Biochemist: The target is DNA-directed RNA polymerase subunit alpha from Planctomycetota: MATRVPLDRVQAESDDMKRRLEMSTAEIGLAVRTTNCLEERGVFTVHDLLHCTREDLLSISNFGEKTLEEVFKALENVGFYRPGYKPVPAVEGGPPMVRRAK

The starting minibinder is: HSNKELERKLKKLFKETFEIKKSLASKIQDLIDEAGENSGGLKELFRFVFIAMSDILHIIYKAIKEVRSQ

The two are predicted to dock like this:
Amino acid sequence: MATRVPLDRVQAESDDMKRRLEMSTAEIGLAVRTTNCLEERGVFTVHDLLHCTREDLLSISNFGEKTLEEVFKALENVGFYRPGYKPVPAVEGGPPMVRRAK
Amino acid sequence: HSNKELERKLKKLFKETFEIKKSLASKIQDLIDEAGENSGGLKELFRFVFIAMSDILHIIYKAIKEVRSQ
């Protein structure tokens, strides 16, 4: 018989996601400059950040591709990936070898 | 109509508080740089101040949004 997930574990996983979505952009390991840029635009939480488009973020002063990569890596470290978007290509133009994403 | 004036005052408070955050972060960073190897306590101070100031800004921002919705 297949193992089923207990109901209390399902509730705990939902509560953990809510906690992560409510984390401050100041708490997820962004540089001070990056966090200041986001806060000037009213972006304070992971939830807020996940609702920003690439274009929204790149329109911020002093917020370029390198800063965008920093943001996406911080989101990945707390378990969030933007649907259908990879902000930094792997070494696809490098030698034909298998590389693990980090 | 008093909500419009309150919103304007809250936006001004947000901007002033944000400038204070930037100034404190810069000053504490300068102290960390001067302390060198003895900077562990200053780095912890910096982290706490930075997060606390971000939380204060977020509270002011929420107050602005609440006033707008009334």

Structural biologist: Every structure and binding outcome here comes from computation, not experiment.

Biochemist: The first trial is E34I/F50S. Binder Glu34 has no steady target contact, while Phe50 rests against target Ala26, Val32 and Thr35. Do you estimate that the pair strengthens, weakens or preserves binding?

Structural biologist: Strengthens, by this estimate, so it becomes the incumbent, the design we build on. Ile34 makes no steady contact either, and Ser50 only grazes target Ala26 and Val32. Binder Lys21 gains a hydrogen bond to target Thr35, but the contacts don't clearly explain the improvement.

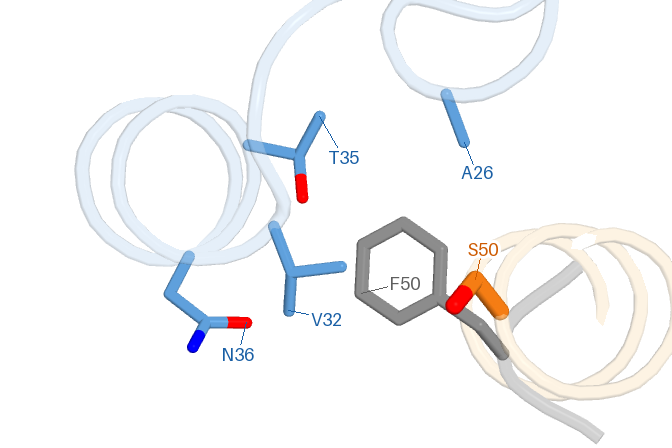
F50S, old side chain gray and new orange, with target Ala26, Val32 and Thr35 in blue. Only one of the repeated predictions is pictured each time, with dashes for its possible hydrogen bonds; only those that persist from model to model count as bonds in the text.

Biochemist: Binder Phe18 lies against target Asn36, Glu39 and Glu40, and binder Ser54 hydrogen-bonds to that Glu39. Is F18L/S54K a predicted gain in affinity?

Structural biologist: No, predicted affinity falls sharply. No reliable binding arrangement emerges, perhaps because leucine covers less surface or lysine crowds the serine's site.

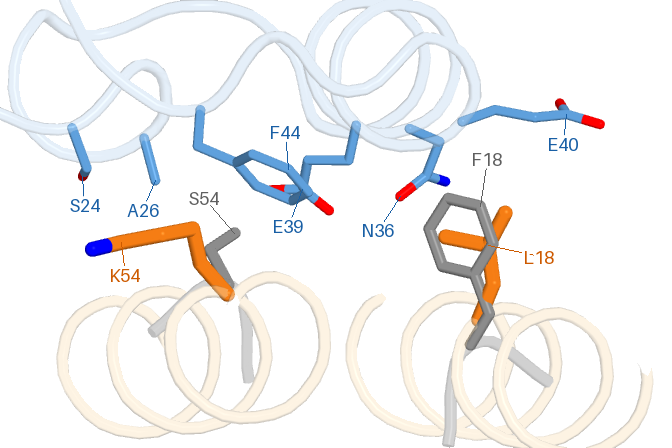
F18L/S54K with target Asn36, Glu39 and Glu40.

Biochemist: F18L/K21G changes Phe18 along with binder Lys21, which hydrogen-bonds to target Thr35 and Asn36 and forms a salt bridge with Glu39. Does it retain less predicted affinity than the incumbent?

Structural biologist: Yes, far less, and its placement is uncertain. Glycine cannot supply lysine's charge and may also loosen the helix.

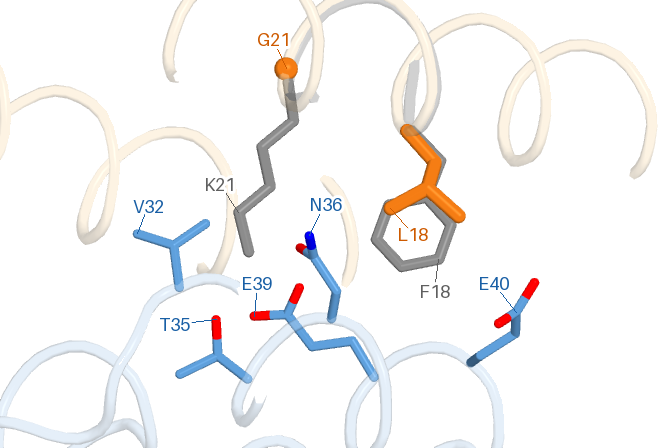
F18L/K21G overlaid on the incumbent's pose, with target Thr35, Asn36, Glu39 and Glu40.

Biochemist: Binder Phe14 leans on target Phe44, and binder Arg47 brushes target Ala26 and Glu27. Imagine changing only F14R/R47H. How would affinity compare?

Structural biologist: Lower than the incumbent's, as modelled. Arg14 hydrogen-bonds to the target backbone at Glu39 and Glu40, and His47 just reaches target Ala26. The new bonds may not repay the lost aromatic packing.

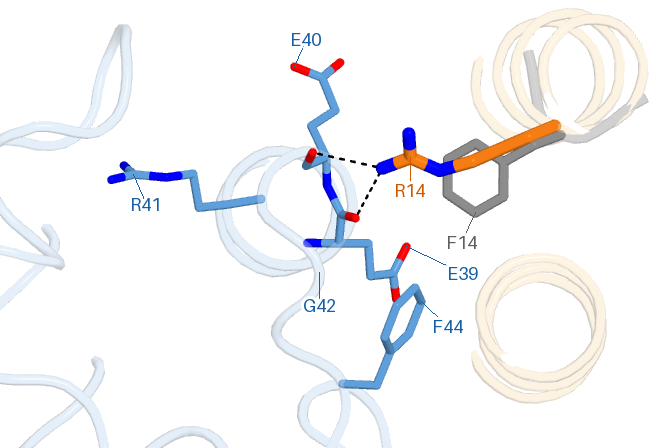
F14R with target Glu39, Glu40 and Phe44.

Biochemist: Would we improve on the incumbent with F18N/K21G, which alters two binder contacts with target Asn36 and Glu39?

Structural biologist: No, a large predicted setback, with no dependable pose. Losing the ring and the charge together probably leaves little to hold that target helix.

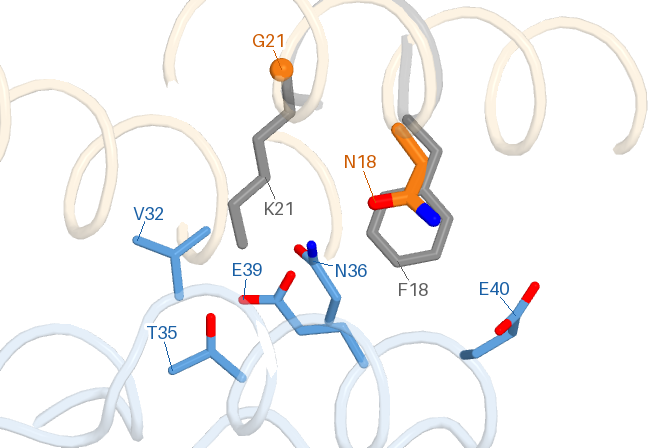
F18N/K21G overlaid on the incumbent's pose, with target Asn36, Glu39 and Glu40.

Biochemist: Binder Ser54 bonds to target Glu39, while binder Asp55 skims target Ser24. What is your estimate for S54D/D55G?

Structural biologist: It greatly weakens predicted binding, leaving the pose unresolved. Aspartate may repel the target glutamate, and glycine may destabilize the binder's second helix.

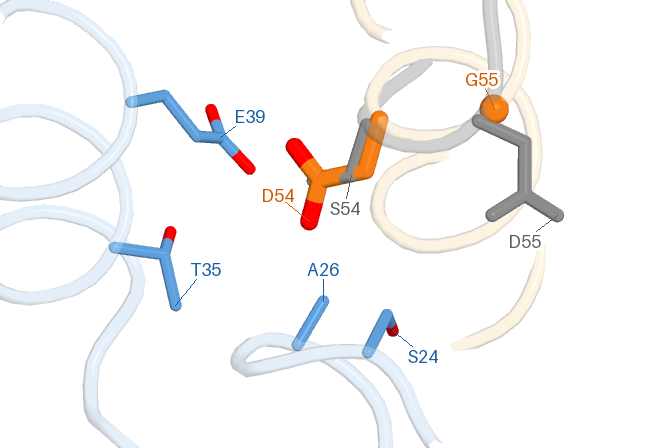
S54D/D55G overlaid on the incumbent's pose, with target Ser24 and Glu39.

Biochemist: Binder Tyr61 covers target Gly42 and Phe44. Is Y61N expected to raise affinity?

Structural biologist: No, it reduces predicted affinity. Asn61 keeps target Phe44 but loses Gly42. Binder Phe18, Lys21 and Ile51 also lose interactions with target Glu39, Thr35 and Ala26, respectively. This lone replacement suggests that the ring helps seat the wider interface.

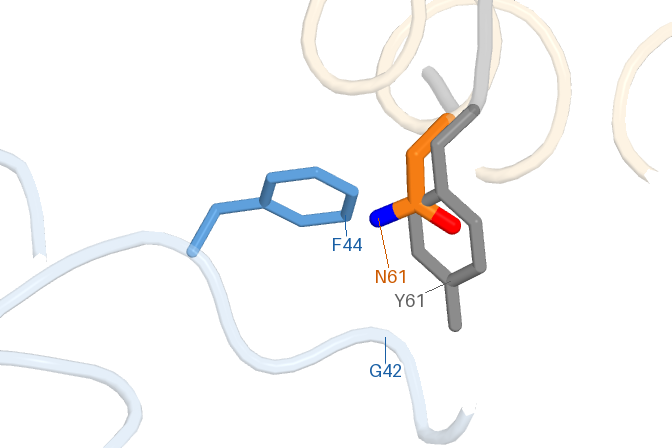
Y61N with target Gly42 and Phe44.

Biochemist: Binder Ile51 sits against target Ala26 and Glu27, a turn from Ser54's bond to target Glu39. Does I51V/S54N retain less computed affinity?

Structural biologist: Yes, much less. Yet Val51 keeps both partners, while Asn54 hydrogen-bonds to target Thr25 and Glu39 and presses against Ala26 and Glu39. These contacts don't account for the loss.

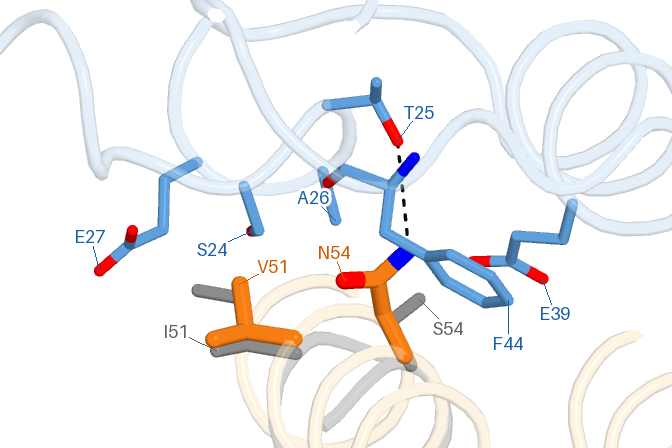
I51V/S54N with target Thr25, Ala26, Glu27 and Glu39.

Biochemist: Binder His58 meets target Phe44, and binder Asp55 lightly touches target Ser24. How would a D55Q/H58L version compare?

Structural biologist: Its predicted affinity is lower. Leu58 still meets target Phe44, Gln55 grazes target Glu27, and binder Lys22 gains packing against target Asn36. Leucine may fit less well than a flat ring, but neither replacement is isolated.

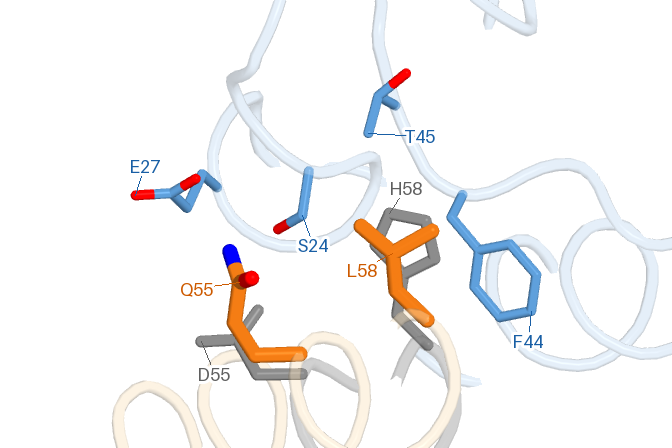
D55Q/H58L with target Ser24, Glu27 and Phe44.

Biochemist: I51N/H58Y changes the isoleucine on target Ala26 and Glu27 and the histidine on target Phe44. Would that swap help?

Structural biologist: No, a major computed setback. Asn51 hardly reaches target Ala26, and binder Lys21 loses its bond to target Thr35. Tyr58 contacts target Phe44 and Thr45, binder Ser50 settles against target Val32, and binder Tyr61 bonds to the target's Gly42 backbone. Losing isoleucine's nonpolar packing may outweigh those additions.

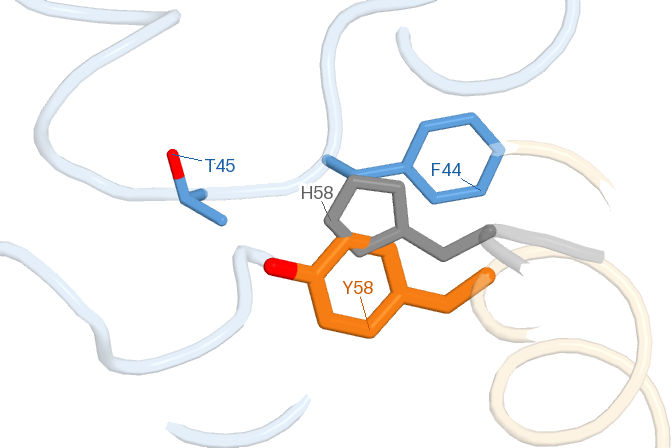
H58Y with target Phe44 and Thr45.

Biochemist: S54W/H58F replaces the serine bonded to target Glu39 and that same histidine. Is binding strengthened, weakened or preserved?

Structural biologist: Severely weakened, by this prediction, with no trustworthy placement. Tryptophan is plausibly too bulky for the serine's site, though Phe58 could contribute.

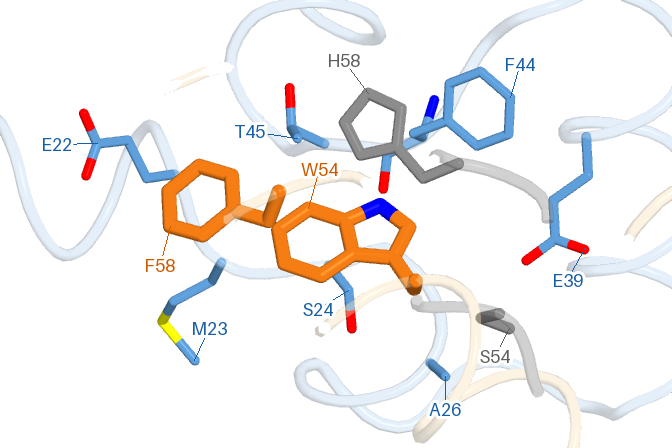
S54W/H58F with target Ala26, Glu39 and Phe44.

Biochemist: Binder Lys21 and Ser54 both engage target Glu39. Does K21A/S54D bring a modelled affinity gain?

Structural biologist: No, modelled affinity drops steeply, and the binder finds no convincing position. Removing a positive partner and adding a negative neighbor probably makes that glutamate hard to accommodate.

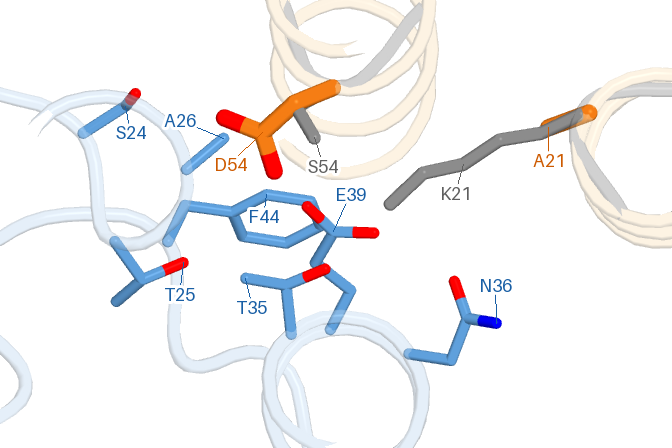
K21A/S54D overlaid on the incumbent's pose, with target Thr35, Asn36 and Glu39.

Biochemist: In the incumbent, Lys22 only brushes target Asn36, and Phe46 rests on target Val32. Does K22M/F46R retain less predicted affinity?

Structural biologist: Yes, far less, and the complex is poorly defined. Arginine may suit the nonpolar valine badly, while methionine removes a positive charge near an acidic stretch of the target.

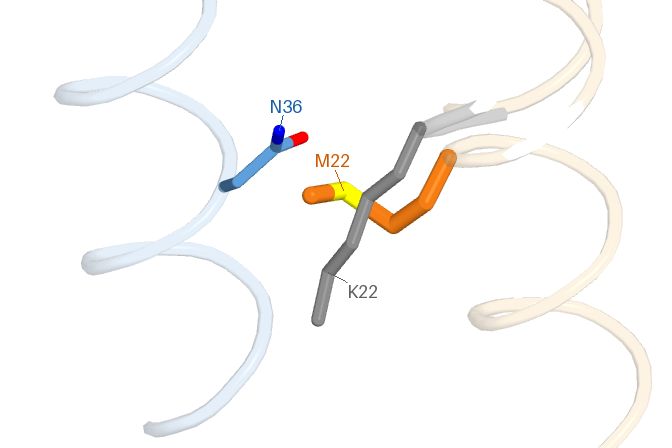
K22M with target Asn36.

Biochemist: Binder Ala25 scarcely reaches target Val32, where binder Phe46 rests. Imagine A25L/F46H. How would it compare?

Structural biologist: Higher predicted affinity, making it the new incumbent. Leu25 now packs against the valine, His46 only grazes it, and binder Lys21 loses its bond to target Thr35. The longer leucine plausibly takes over the nonpolar contact, though the two effects aren't separated.

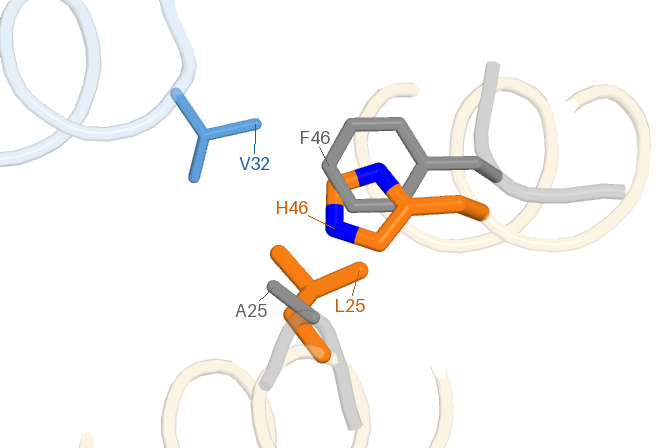
A25L/F46H with target Val32.

Biochemist: Binder Ile51 still contacts target Ala26 and Glu27, and binder His58 target Phe44. Would switching to I51Y/H58F be an improvement?

Structural biologist: No, a large setback in the prediction, without a credible pose. Tyrosine may overfill the isoleucine's space, or phenylalanine may be a poor substitute for the more polar histidine.

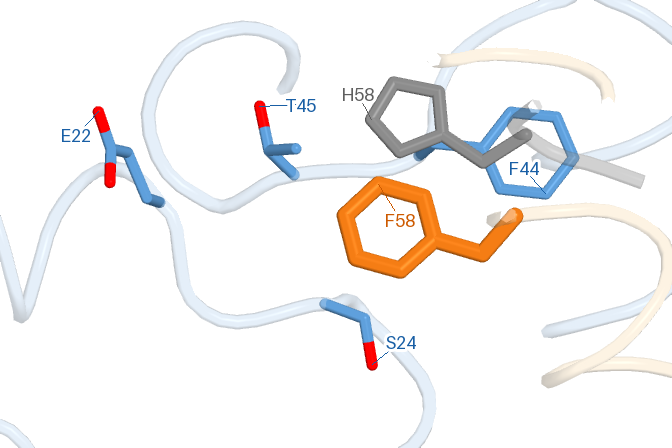
H58F with target Phe44 and Thr45.

Biochemist: Binder Lys22 now forms a salt bridge with target Glu40, and binder Tyr61 spans target Gly42 and Phe44. What do you estimate K22R/Y61M does to binding?

Structural biologist: Weakens it, by this estimate. Arg22 keeps the bridge, while Met61 holds target Phe44 but not Gly42. That echoes Y61N, suggesting that the broad ring matters.

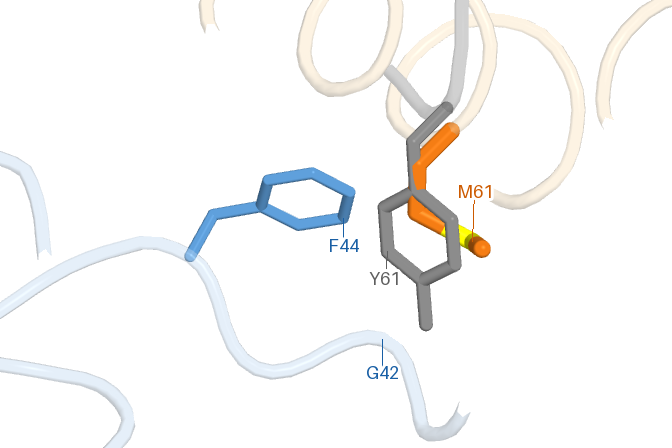
Y61M with target Gly42 and Phe44.

Biochemist: Binder Phe14 meets target Phe44, and binder Phe18 covers target Asn36, Glu39 and Glu40. Is F14Y/F18L a predicted gain?

Structural biologist: No, computed affinity is greatly reduced. Tyr14 keeps its packing and bonds to the target's Glu39 backbone, and binder Lys22 picks up target Asn36. But Leu18 retains only target Glu40, so reduced coverage is a likely cause.

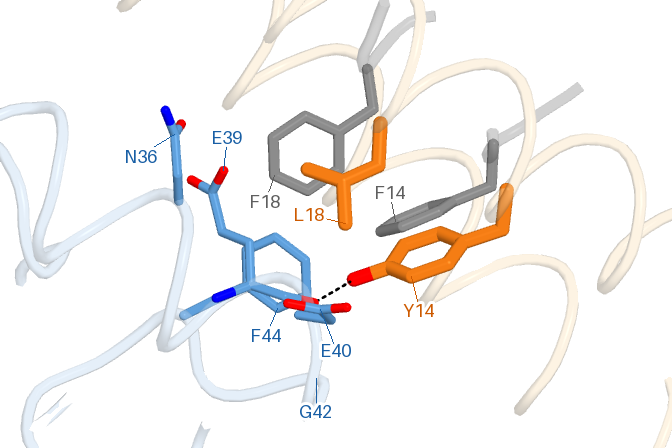
F14Y/F18L with target Asn36, Glu39, Glu40 and Phe44.

Biochemist: F14V/S50D replaces that ring on target Phe44 and the serine skimming target Ala26 and Val32. Is less affinity retained?

Structural biologist: Yes, much less is predicted, and no pose can be trusted. Valine may fall short of target Phe44, and aspartate would bring charge to a largely nonpolar patch.

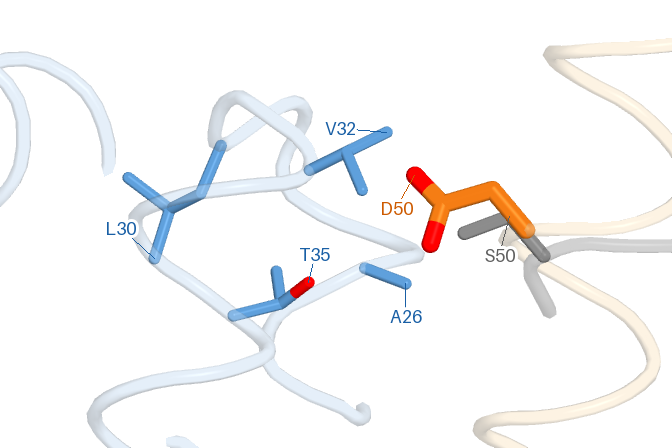
S50D with target Ala26, Leu30, Val32 and Thr35.

Biochemist: S50F returns that serine, with its faint contacts to target Ala26 and Val32, to the starting residue. Would it improve on the incumbent?

Structural biologist: Yes, a predicted improvement, and it is kept. Phe50 nestles against target Ala26, Leu30, Ala31, Val32 and Thr35. Binder Lys21 regains its bond to target Thr35, while binder Leu57 loses its packing with target Phe44. The ring probably fills space that serine leaves empty, so the first trial's gain need not have come from F50S.

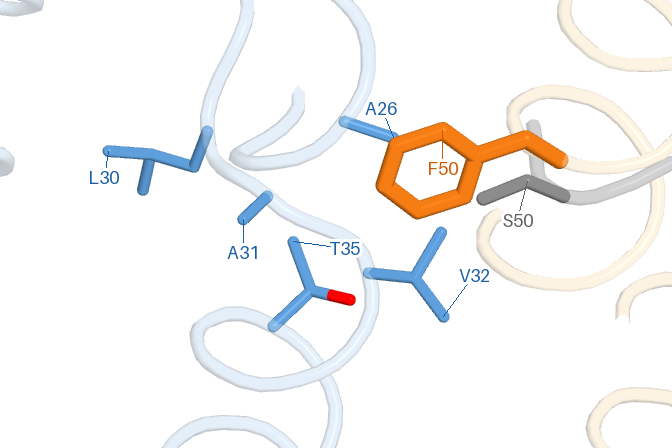
S50F with target Ala26, Leu30, Ala31, Val32 and Thr35.

Biochemist: Which design ranks best overall?

Structural biologist: This incumbent, which differs from the start by A25L/E34I/F46H and is predicted to bind far better: HSNKELERKLKKLFKETFEIKKSLLSKIQDLIDIAGENSGGLKELHRFVFIAMSDILHIIYKAIKEVRSQ

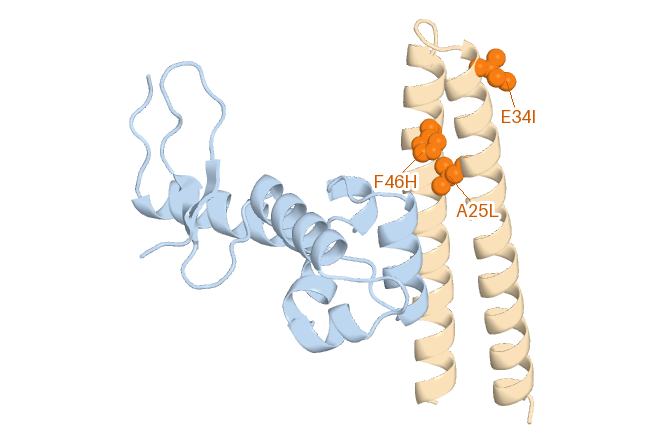
The final complex, target pale blue and binder pale orange, with side chains that differ from the start as orange spheres.

Biochemist: What does this target want from a binder?

Structural biologist: The predictions favor packing on both sides of a polar center. At that center, target Glu39 takes a positive charge from binder Lys21 and a small hydrogen-bond donor from Ser54. Binder Phe18 covers the same target helix, and binder Lys22 pairs with target Glu40.

On one side, the target patch around Ala26 and Val32 suits an aromatic ring at binder position 50, flanked by aliphatic Leu25 and Ile51, with binder Arg47 bonding to the target's Glu27 backbone. On the other, binder Phe14, His58 and Tyr61 gather their rings around target Phe44.

The predictions disfavor shrinking binder positions 14, 18 or 61, stripping Lys21, putting bulk or charge at 54, and introducing glycine into the helices. Most of that evidence comes from paired replacements; only the preferences for Phe50 over serine and Tyr61 over asparagine rest on single changes.